Designing a minibinder against a bacterial cupin

The binding site on this bacterial cupin poses a problem of mixed chemistry. Leucine and methionine side chains lie among lysines, an arginine and a glutamate, so a binder meets nonpolar surface and both kinds of charge within a small area. All structures and binding effects described here are inferred by computation, and none has been observed in an experiment.

Target sequence: MPFDWIEESDCVFYSPESIFTLSRDMIEFLLLSARNNTRRQSRLCTHHSHKSLLHEMIIVHLKGNYIPPHKHVDKIESFHIIKGMLAVLVFSDDGNIMKTVMLNSKGECLYYRLSNNLYHMVVPLSEYVVFHEVTNGPFNKGDIIVPKWAPIDDNEKILEFQNNISNKVLKSM

Starting minibinder, 76 residues: GEAEKKAAYEAIAAEYERQVKAVLERLKAGELTKDEAKEEILVLYSFFAKQLRKKGVPVDELVDRYQAYLKEVDEA

Here is the predicted structure of the unmutated complex.
């Protein structure tokens, strides 16, 4: 570990520093970690524990990574895109896309914030994305809800869902 | 009509291909990594797809071209 980080897993790290700055070398390390773990993602938490009232993370996702649509109970989240092109989809309760947000580090839209309990999903369009996420804590496992229409255990259904979503995003660009 | 939309598609697709060929030449020259080339092809896709939508032209065929160009980068 070339940084003074606490490794919780091969894809989740914590910075213990009270004054944190993000370097390009840290992003390169997170990208290497994302490529070398089975979750195809990584994050650096700049908050110190799950009990913190403010959670801030530097997140890397590789293209094709699947995090199912979900919502949070009484949470607010925001993203600042640091690198790449990231779609954020917001869904109705029955699974219809209500909004597609196109974050692009070299484009017009740099920031996303969701303050309602709506289902949402992130979809990397570039080969990888790097973004800063802010959300309120504390973290409670029961605060994450996955809708019944989102596939979670069937690889063929997941791939079909991802392809359908990716095509819809590409057509909306 | 349909002839006008087909002509608009062909013009936009031809320009997309021309710019993708320039990206592929920079890739072959070692000026871009495969990931960088794919990113440029995606940004170009976004730009030309928007032009098609403004003209009321379906983008489905351009999506297919985009996917084919990504495969071409992988095989380069």
């Amino acid at each position: 570990m070339p940084f003074d980080w606490i490794e919780e897993s091969d894809c989740v790290f914590y910075s213990p520093e009270s004054i944190f700055t993000l370097s390009r070398d840290m992003i390169e390390f997170l990208l290497l970690s994302a490529r070398n773990n089975t979750r195809r993602q990584s994050r650096l938490c700049t908050h110190h524990s799950h009990k913190s009232l403010l959670h801030e993370m530097i997140i890397v996702h590789l293209k094709g990574n699947y995090i199912p649509p979900h919502k949070h109970v009484d949470k607010i989240e925001s993203f600042h895109i640091i690198k790449g092109m990231l779609a954020v989809l917001v869904f109705s309760d029955d699974g219809n896309i209500m909004k597609t947000v196109m974050l692009n580090s070299k484009g017009e839209c740099l920031y996303y914030r969701l303050s309602n309990n709506l289902y949402h999903m992130v979809v990397p369009l570039s080969e990888y994305v790097v973004f800063h996420e802010v959300t309120n804590g504390p973290f409670n496992k029961g605060d994450i809800i996955v809708p019944k229409w989102a596939p979670i255990d069937d690889n063929e259904k997941i791939l079909e869902f991802q392809n359908n979503i990716s095509n819809k995003v590409l057509k909306s660009m | 009509g349909e002839a006008e939309k087909k002509a608009a598609y062909e013009a936009i697709a031809a320009e997309y291909e021309r710019q993708v060929k320039a990206v592929l030449e920079r890739l072959k020259a070692g000026e871009l990594t495969k990931d960088e080339a794919k990113e440029e092809i995606l940004v170009l896709y976004s730009f030309f797809a928007k032009q098609l939508r403004k003209k009321g032209v379906p983008v489905d065929e351009l999506v297919d071209r985009y996917q084919a160009y990504l495969k071409e980068v992988d095989e380069a």

At the outset, the binder's second helix places Asp35, Lys38 and Glu39 in salt bridges with target Arg35, Glu127 and Lys83, respectively, and lays Leu42 and Tyr45 against nonpolar side chains. The following loop and third helix meet target Leu170 and Lys171. Each candidate is made from the current lead, initially this design, and compared with it. Substitutions carry forward only when a candidate becomes the lead.

With E39D and L42W together, predicted binding is far weaker. In the lead, binder Glu39 pairs with target Lys83, and binder Leu42 rests against target Met85, Leu125 and Ser126. The candidate has no reliably modelled binding position. Tryptophan may be too bulky for the leucine's place, but this pair cannot separate that effect from the shortening of the acid.

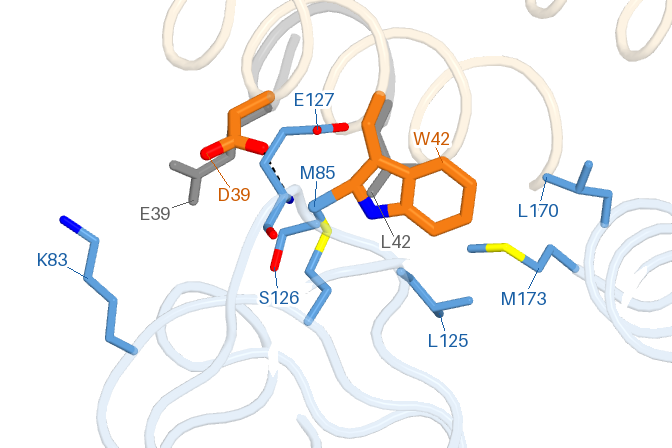
L42W and E39D are shown with target residues including Lys83, Met85, Leu125 and Ser126, with old side chains gray, new ones orange and target residues blue. These views use one predicted model apiece and draw its polar contacts as dashes; the text counts only contacts that most of the models share.

The candidate carrying V63L and L70F, both in the third helix, ranks lower. Binder Leu63 keeps the valine's contact with target Leu170 and adds Lys171, while binder Phe70 only grazes target Lys63, as the leucine does, and Glu127. Elsewhere, binder Leu42 trades target Ser126 for Met173, so the larger side chains may shift the fit without improving it.

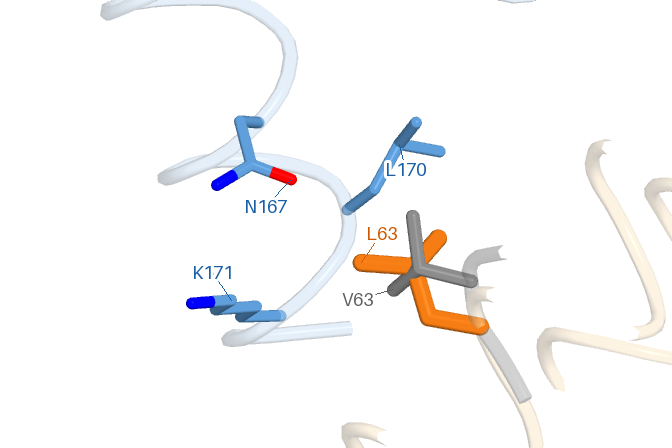
V63L is shown with target Asn167, Leu170 and Lys171.

Y66D underperforms in silico. Tyr66, in the binder's third helix, lies against target Leu170, which the short, charged aspartate hardly reaches. Binder Gln67 picks up a contact with that leucine, and binder Leu42 again exchanges target Ser126 for Met173, but these adjustments apparently do not make up for the ring.

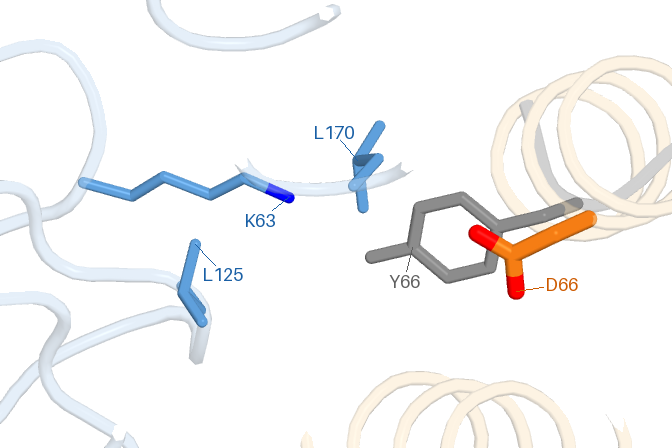
Y66D is shown with target Lys63, Leu125 and Leu170.

Y45K is predicted to destabilize the complex severely. Binder Tyr45 does two jobs, covering target Leu170 and Met173 and hydrogen bonding to the backbone of Leu170. With lysine, no dependable bound arrangement emerges. A flexible, charged chain is probably a poor substitute for a flat ring on this nonpolar patch.

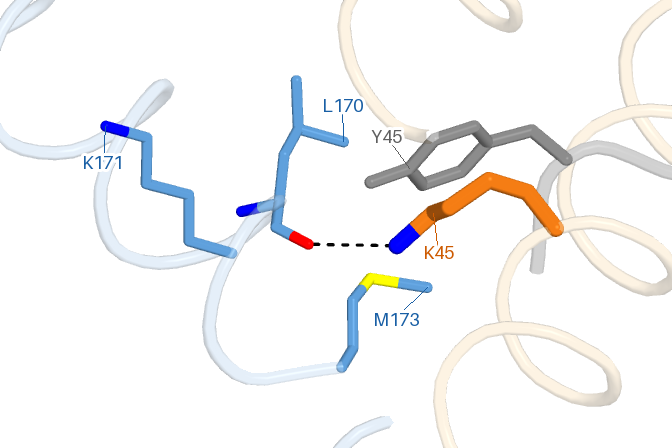
Y45K is shown with target Leu170, Lys171 and Met173.

D60S leaves predicted binding essentially unchanged, and the lead keeps its aspartate. Asp60, in the binder's third helix, forms a salt bridge with target Lys171, whereas serine only brushes it. The bridge seems to contribute little, as is common for ion pairs that compete with water.

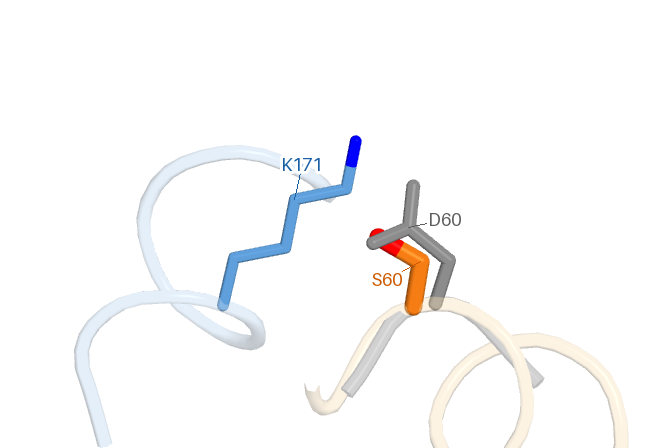
D60S is shown with target Lys171.

F48Y ranks about level with the current lead and is not adopted. Neither ring makes a lasting contact with the target from this position in the second helix, which probably explains why the added hydroxyl makes no clear difference.

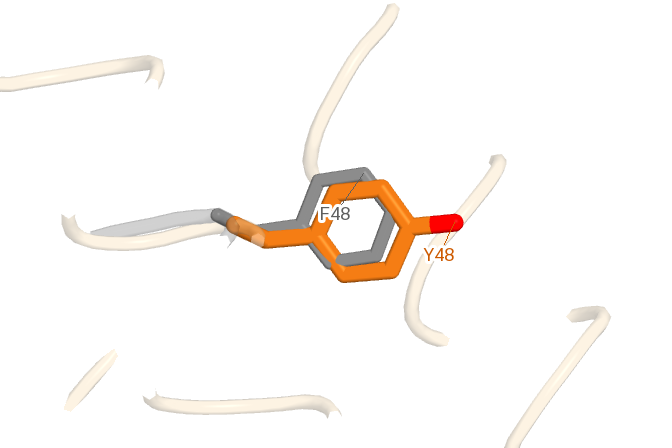
F48Y is shown with no target residue near enough to be drawn.

V59P is predicted to stabilize the complex, and this candidate becomes the current lead. Proline touches target Lys171 as valine does, from the loop between the binder's second and third helices. New hydrogen bonds appear elsewhere, from binder Arg53 to the backbone of target Ser172 and from binder Gln67 to target Asn167. Proline restricts backbone motion, so it may hold the flanking helices in a more suitable arrangement.

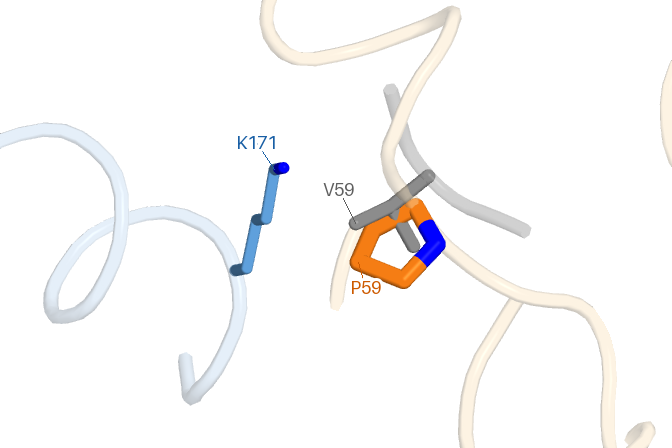
V59P is shown with target Lys171.

Y66W ranks far lower. Binder Tyr66 sits against target Leu170 in the lead, but the tryptophan candidate cannot be placed on the target with any certainty. Aromatic character alone seems insufficient here, and the larger double ring may not fit.

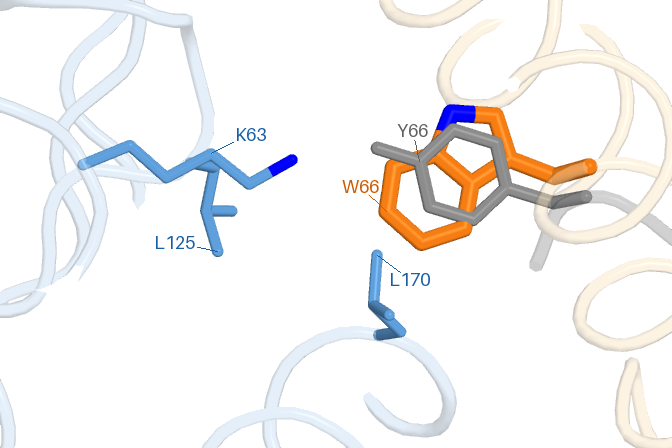
Y66W is shown with target Lys63, Leu125 and Leu170.

Combining Y45F with R53E makes predicted binding much weaker. Binder Phe45 still covers target Leu170 and Met173 but has no hydroxyl to bond with the Leu170 backbone. Further along the second helix, binder Arg53 leans on target Met173 and hydrogen bonds to the backbone of Ser172 and Met173, while glutamate keeps only a glancing contact with Met173. The lost backbone bonds are a plausible cause, although the share of each substitution is unknown.

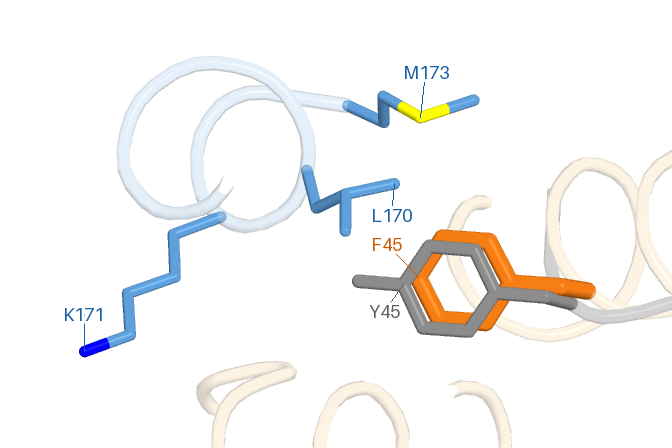
Y45F is shown with target Leu170, Lys171 and Met173.

D60K underperforms the current lead in silico. Binder Asp60 touches and pairs with target Lys171, whereas lysine finds no steady partner. New contacts from binder Ser46 to target Met85 and from binder Ala49 to target Met173 do not compensate. Since serine is tolerated here in an earlier lead, the cost probably comes more from bringing like charges together than from losing the bridge.

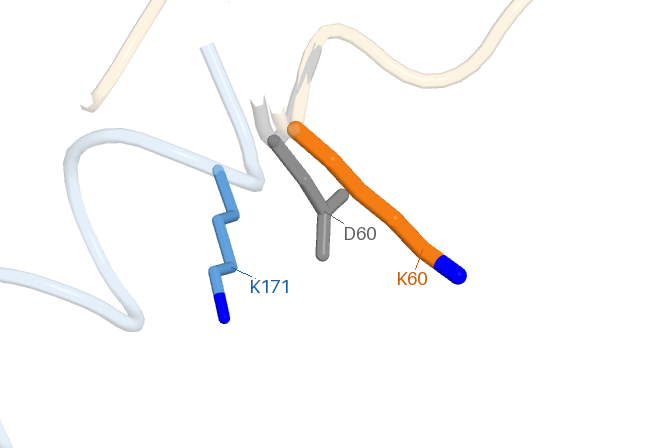
D60K is shown with target Lys171.

E39Y with D60E ranks lower. In the current lead, binder Glu39 lies against target Ser126 and Glu127 and hydrogen bonds to the latter's backbone. Tyrosine instead touches target Gly84, Lys106 and Ser126 and bonds to Asn104 and Ser105. Binder Glu60 still touches target Lys171 but lacks the salt bridge, and binder Gln67 loses its bond to target Asn167. Either substitution could be responsible, and the tyrosine's wider reach does not yield a better candidate.

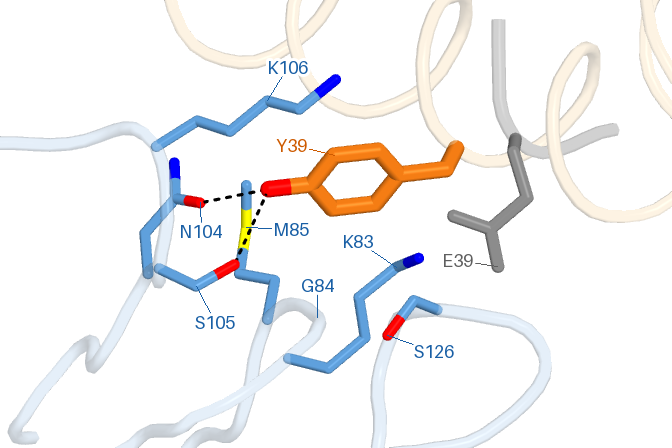
E39Y is shown with target residues including Gly84, Asn104, Ser105, Lys106 and Ser126.

For Y66K, predicted binding is far weaker. The substitution removes the binder's ring from beside target Leu170, and no well-defined complex results. Lysine presumably covers the leucine poorly, and its charge may be unwelcome near target Lys63.

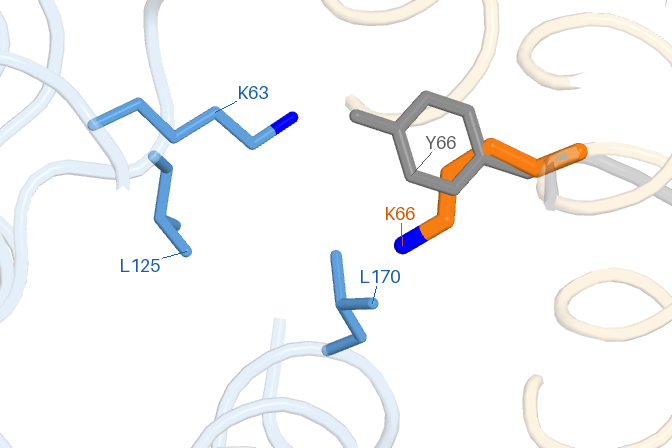
Y66K is laid onto the earlier design's pose, with target Lys63, Leu125 and Leu170.

E39R is predicted to destabilize the complex greatly. Binder Glu39 contacts target Ser126 and Glu127, including the latter's backbone, while the arginine candidate has no convincing binding position. Target Lys83 and Lys106 are nearby, so a long, positive side chain may be both repelled and crowded.

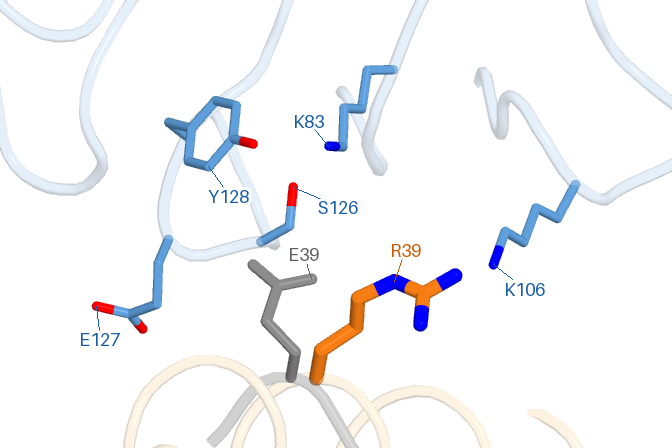
E39R is shown with target Lys83, Lys106, Ser126, Glu127 and Tyr128.

The candidate with V43Q and L70R outperforms in silico and becomes the current lead. In the second helix, binder Val43 scarcely reaches target Met85, but glutamine hydrogen bonds to target Asn104 and lies along Lys106. Binder Arg70 replaces a marginal leucine contact with a salt bridge to target Glu127, and rests against target Lys63 despite their like charges. Binder Glu39 also gains a bridge to target Lys106 and binder Ala49 meets target Met173, while the bond from binder Gln67 to target Asn167 is lost. Longer polar side chains appear to reach partners that the nonpolar ones miss, though neither substitution can be credited alone.

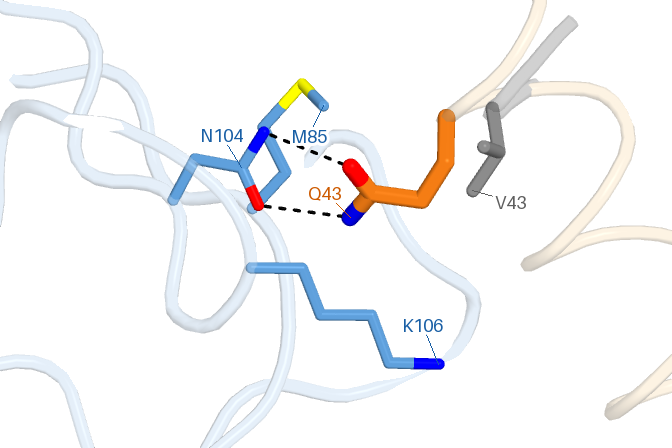
V43Q is shown with target Met85, Asn104 and Lys106.

Y66G ranks far lower. Without a side chain, binder position 66 loses its hold on target Leu170. The effect extends to the second helix, where binder Glu39 loses its bridges to target Lys83 and Lys106 and binder Ala49 leaves target Met173. Glycine may loosen the third helix as well as leaving a gap.

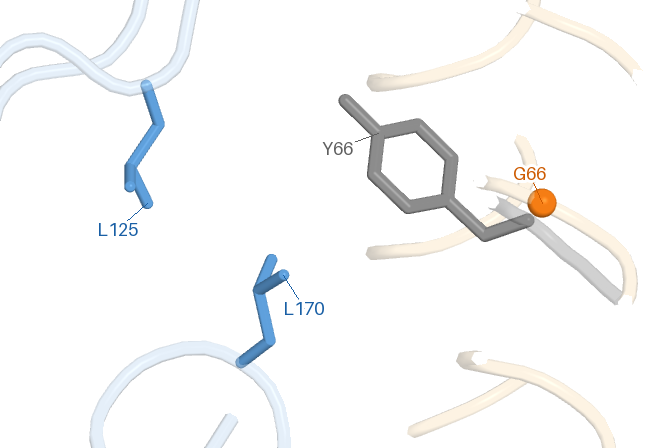
Y66G is shown with target Leu125 and Leu170.

Predicted binding is much weaker with E39T and L42V. In the lead, binder Glu39 bridges target Lys83 and Lys106, and binder Leu42 covers target Met85, Leu125 and Ser126. The candidate gives no trustworthy bound structure. Threonine removes the charge, valine shortens the nonpolar reach, and both are beta-branched residues that suit helices less well, so several causes are possible.

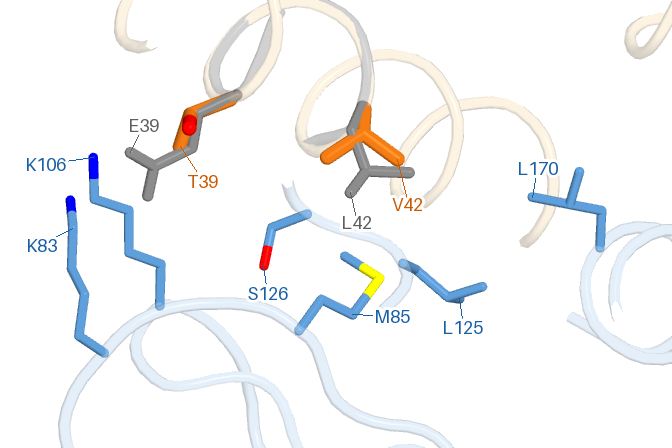
L42V and E39T are laid onto the earlier design's pose, with target residues including Lys83, Met85, Lys106 and Leu125.

E39D on its own ranks higher and becomes the current lead. Binder Asp39 gives up the glutamate's bridges to target Lys83 and Lys106, settles against target Ser126 and Glu127, and hydrogen bonds to the Glu127 backbone. The shorter acid may fit this loop well enough to offset the nearby like charge, though the contacts alone do not explain the gain. The result also points to L42W as the likelier problem in the earlier pairing with E39D, with the caveat that the lead has since changed.

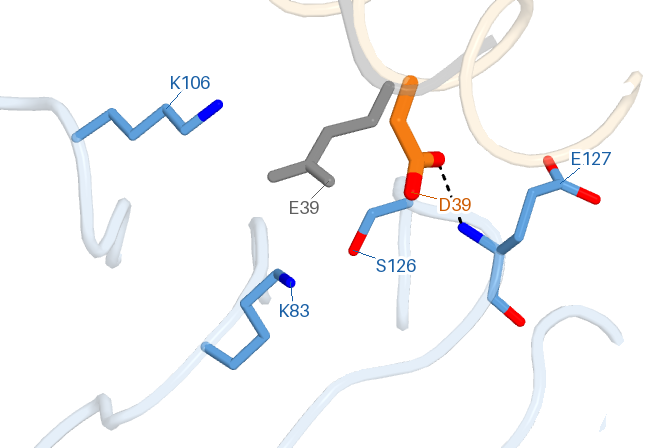
E39D is shown with target Lys83, Lys106, Ser126 and Glu127.

D35Y underperforms in silico by a wide margin. Binder Asp35 forms a salt bridge with target Arg35 while lying against the like-charged target Glu127. Tyrosine touches target Glu127 and Tyr128 but cannot form that bridge. Binder Asp39 also shifts to pair with target Lys106, losing its contact with target Ser126 and its bond to the Glu127 backbone. The aspartate at binder position 35 may therefore help to position this stretch of the helix.

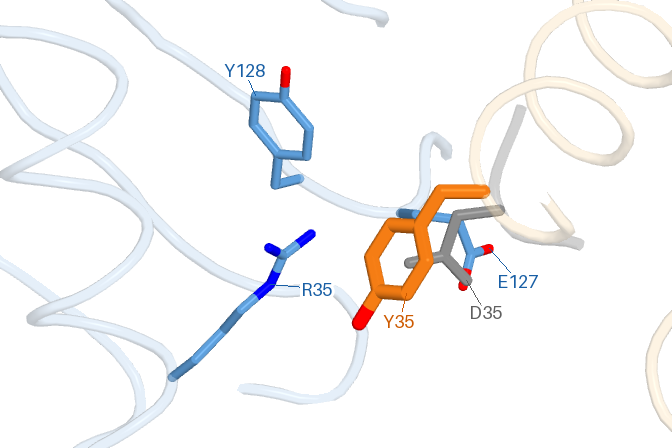
D35Y is shown with target Arg35, Glu127 and Tyr128.

The best design overall carries E39D, V43Q, V59P and L70R. It ranks far higher than the starting design, and its predicted interface is well defined.

Final sequence: GEAEKKAAYEAIAAEYERQVKAVLERLKAGELTKDEAKDEILQLYSFFAKQLRKKGVPPDELVDRYQAYRKEVDEA

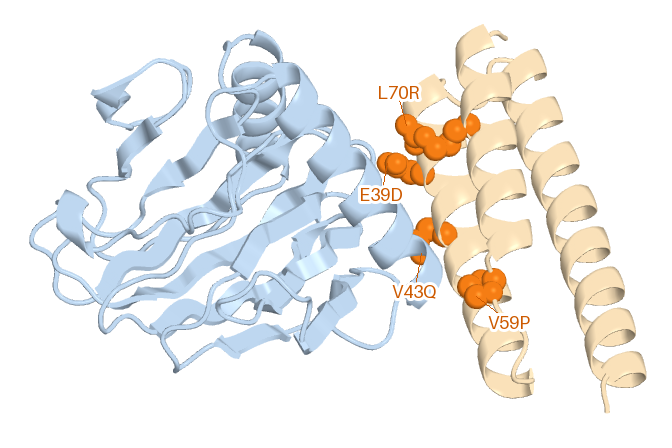
The whole final complex is shown with the target pale blue, the binder pale orange and the side chains that differ from the start as orange spheres.

The predictions favor a binder with a closely fitted nonpolar center: Leu42 against target Met85 and Leu125, Tyr45 against target Leu170 and Met173, and Val63 and Tyr66 against target Leu170. Tyrosine ranks above every alternative tried at binder position 66. Binder Tyr45 and Arg53 also supply hydrogen bonds to the target backbone, and proline is favored at loop position 59.

Around that center, the predictions favor polar side chains of suitable charge and length. These are aspartate at binder position 35 for target Arg35, aspartate at 39 for the target's Ser126 and Glu127 loop, and the jointly tested Gln43 and Arg70 for target Asn104 and Glu127. Binder Lys38 also pairs with target Glu127 but is never varied, while binder positions 48 and 60 tolerate tyrosine and serine, respectively. The predictions disfavor positive charge at binder positions 39, 45, 60 and 66, tyrosine in place of Asp35 and, on the evidence of paired substitutions only, resizing Leu42, enlarging the nonpolar side chains at 63 and 70, or removing the backbone hydrogen bonds made by Tyr45 and Arg53.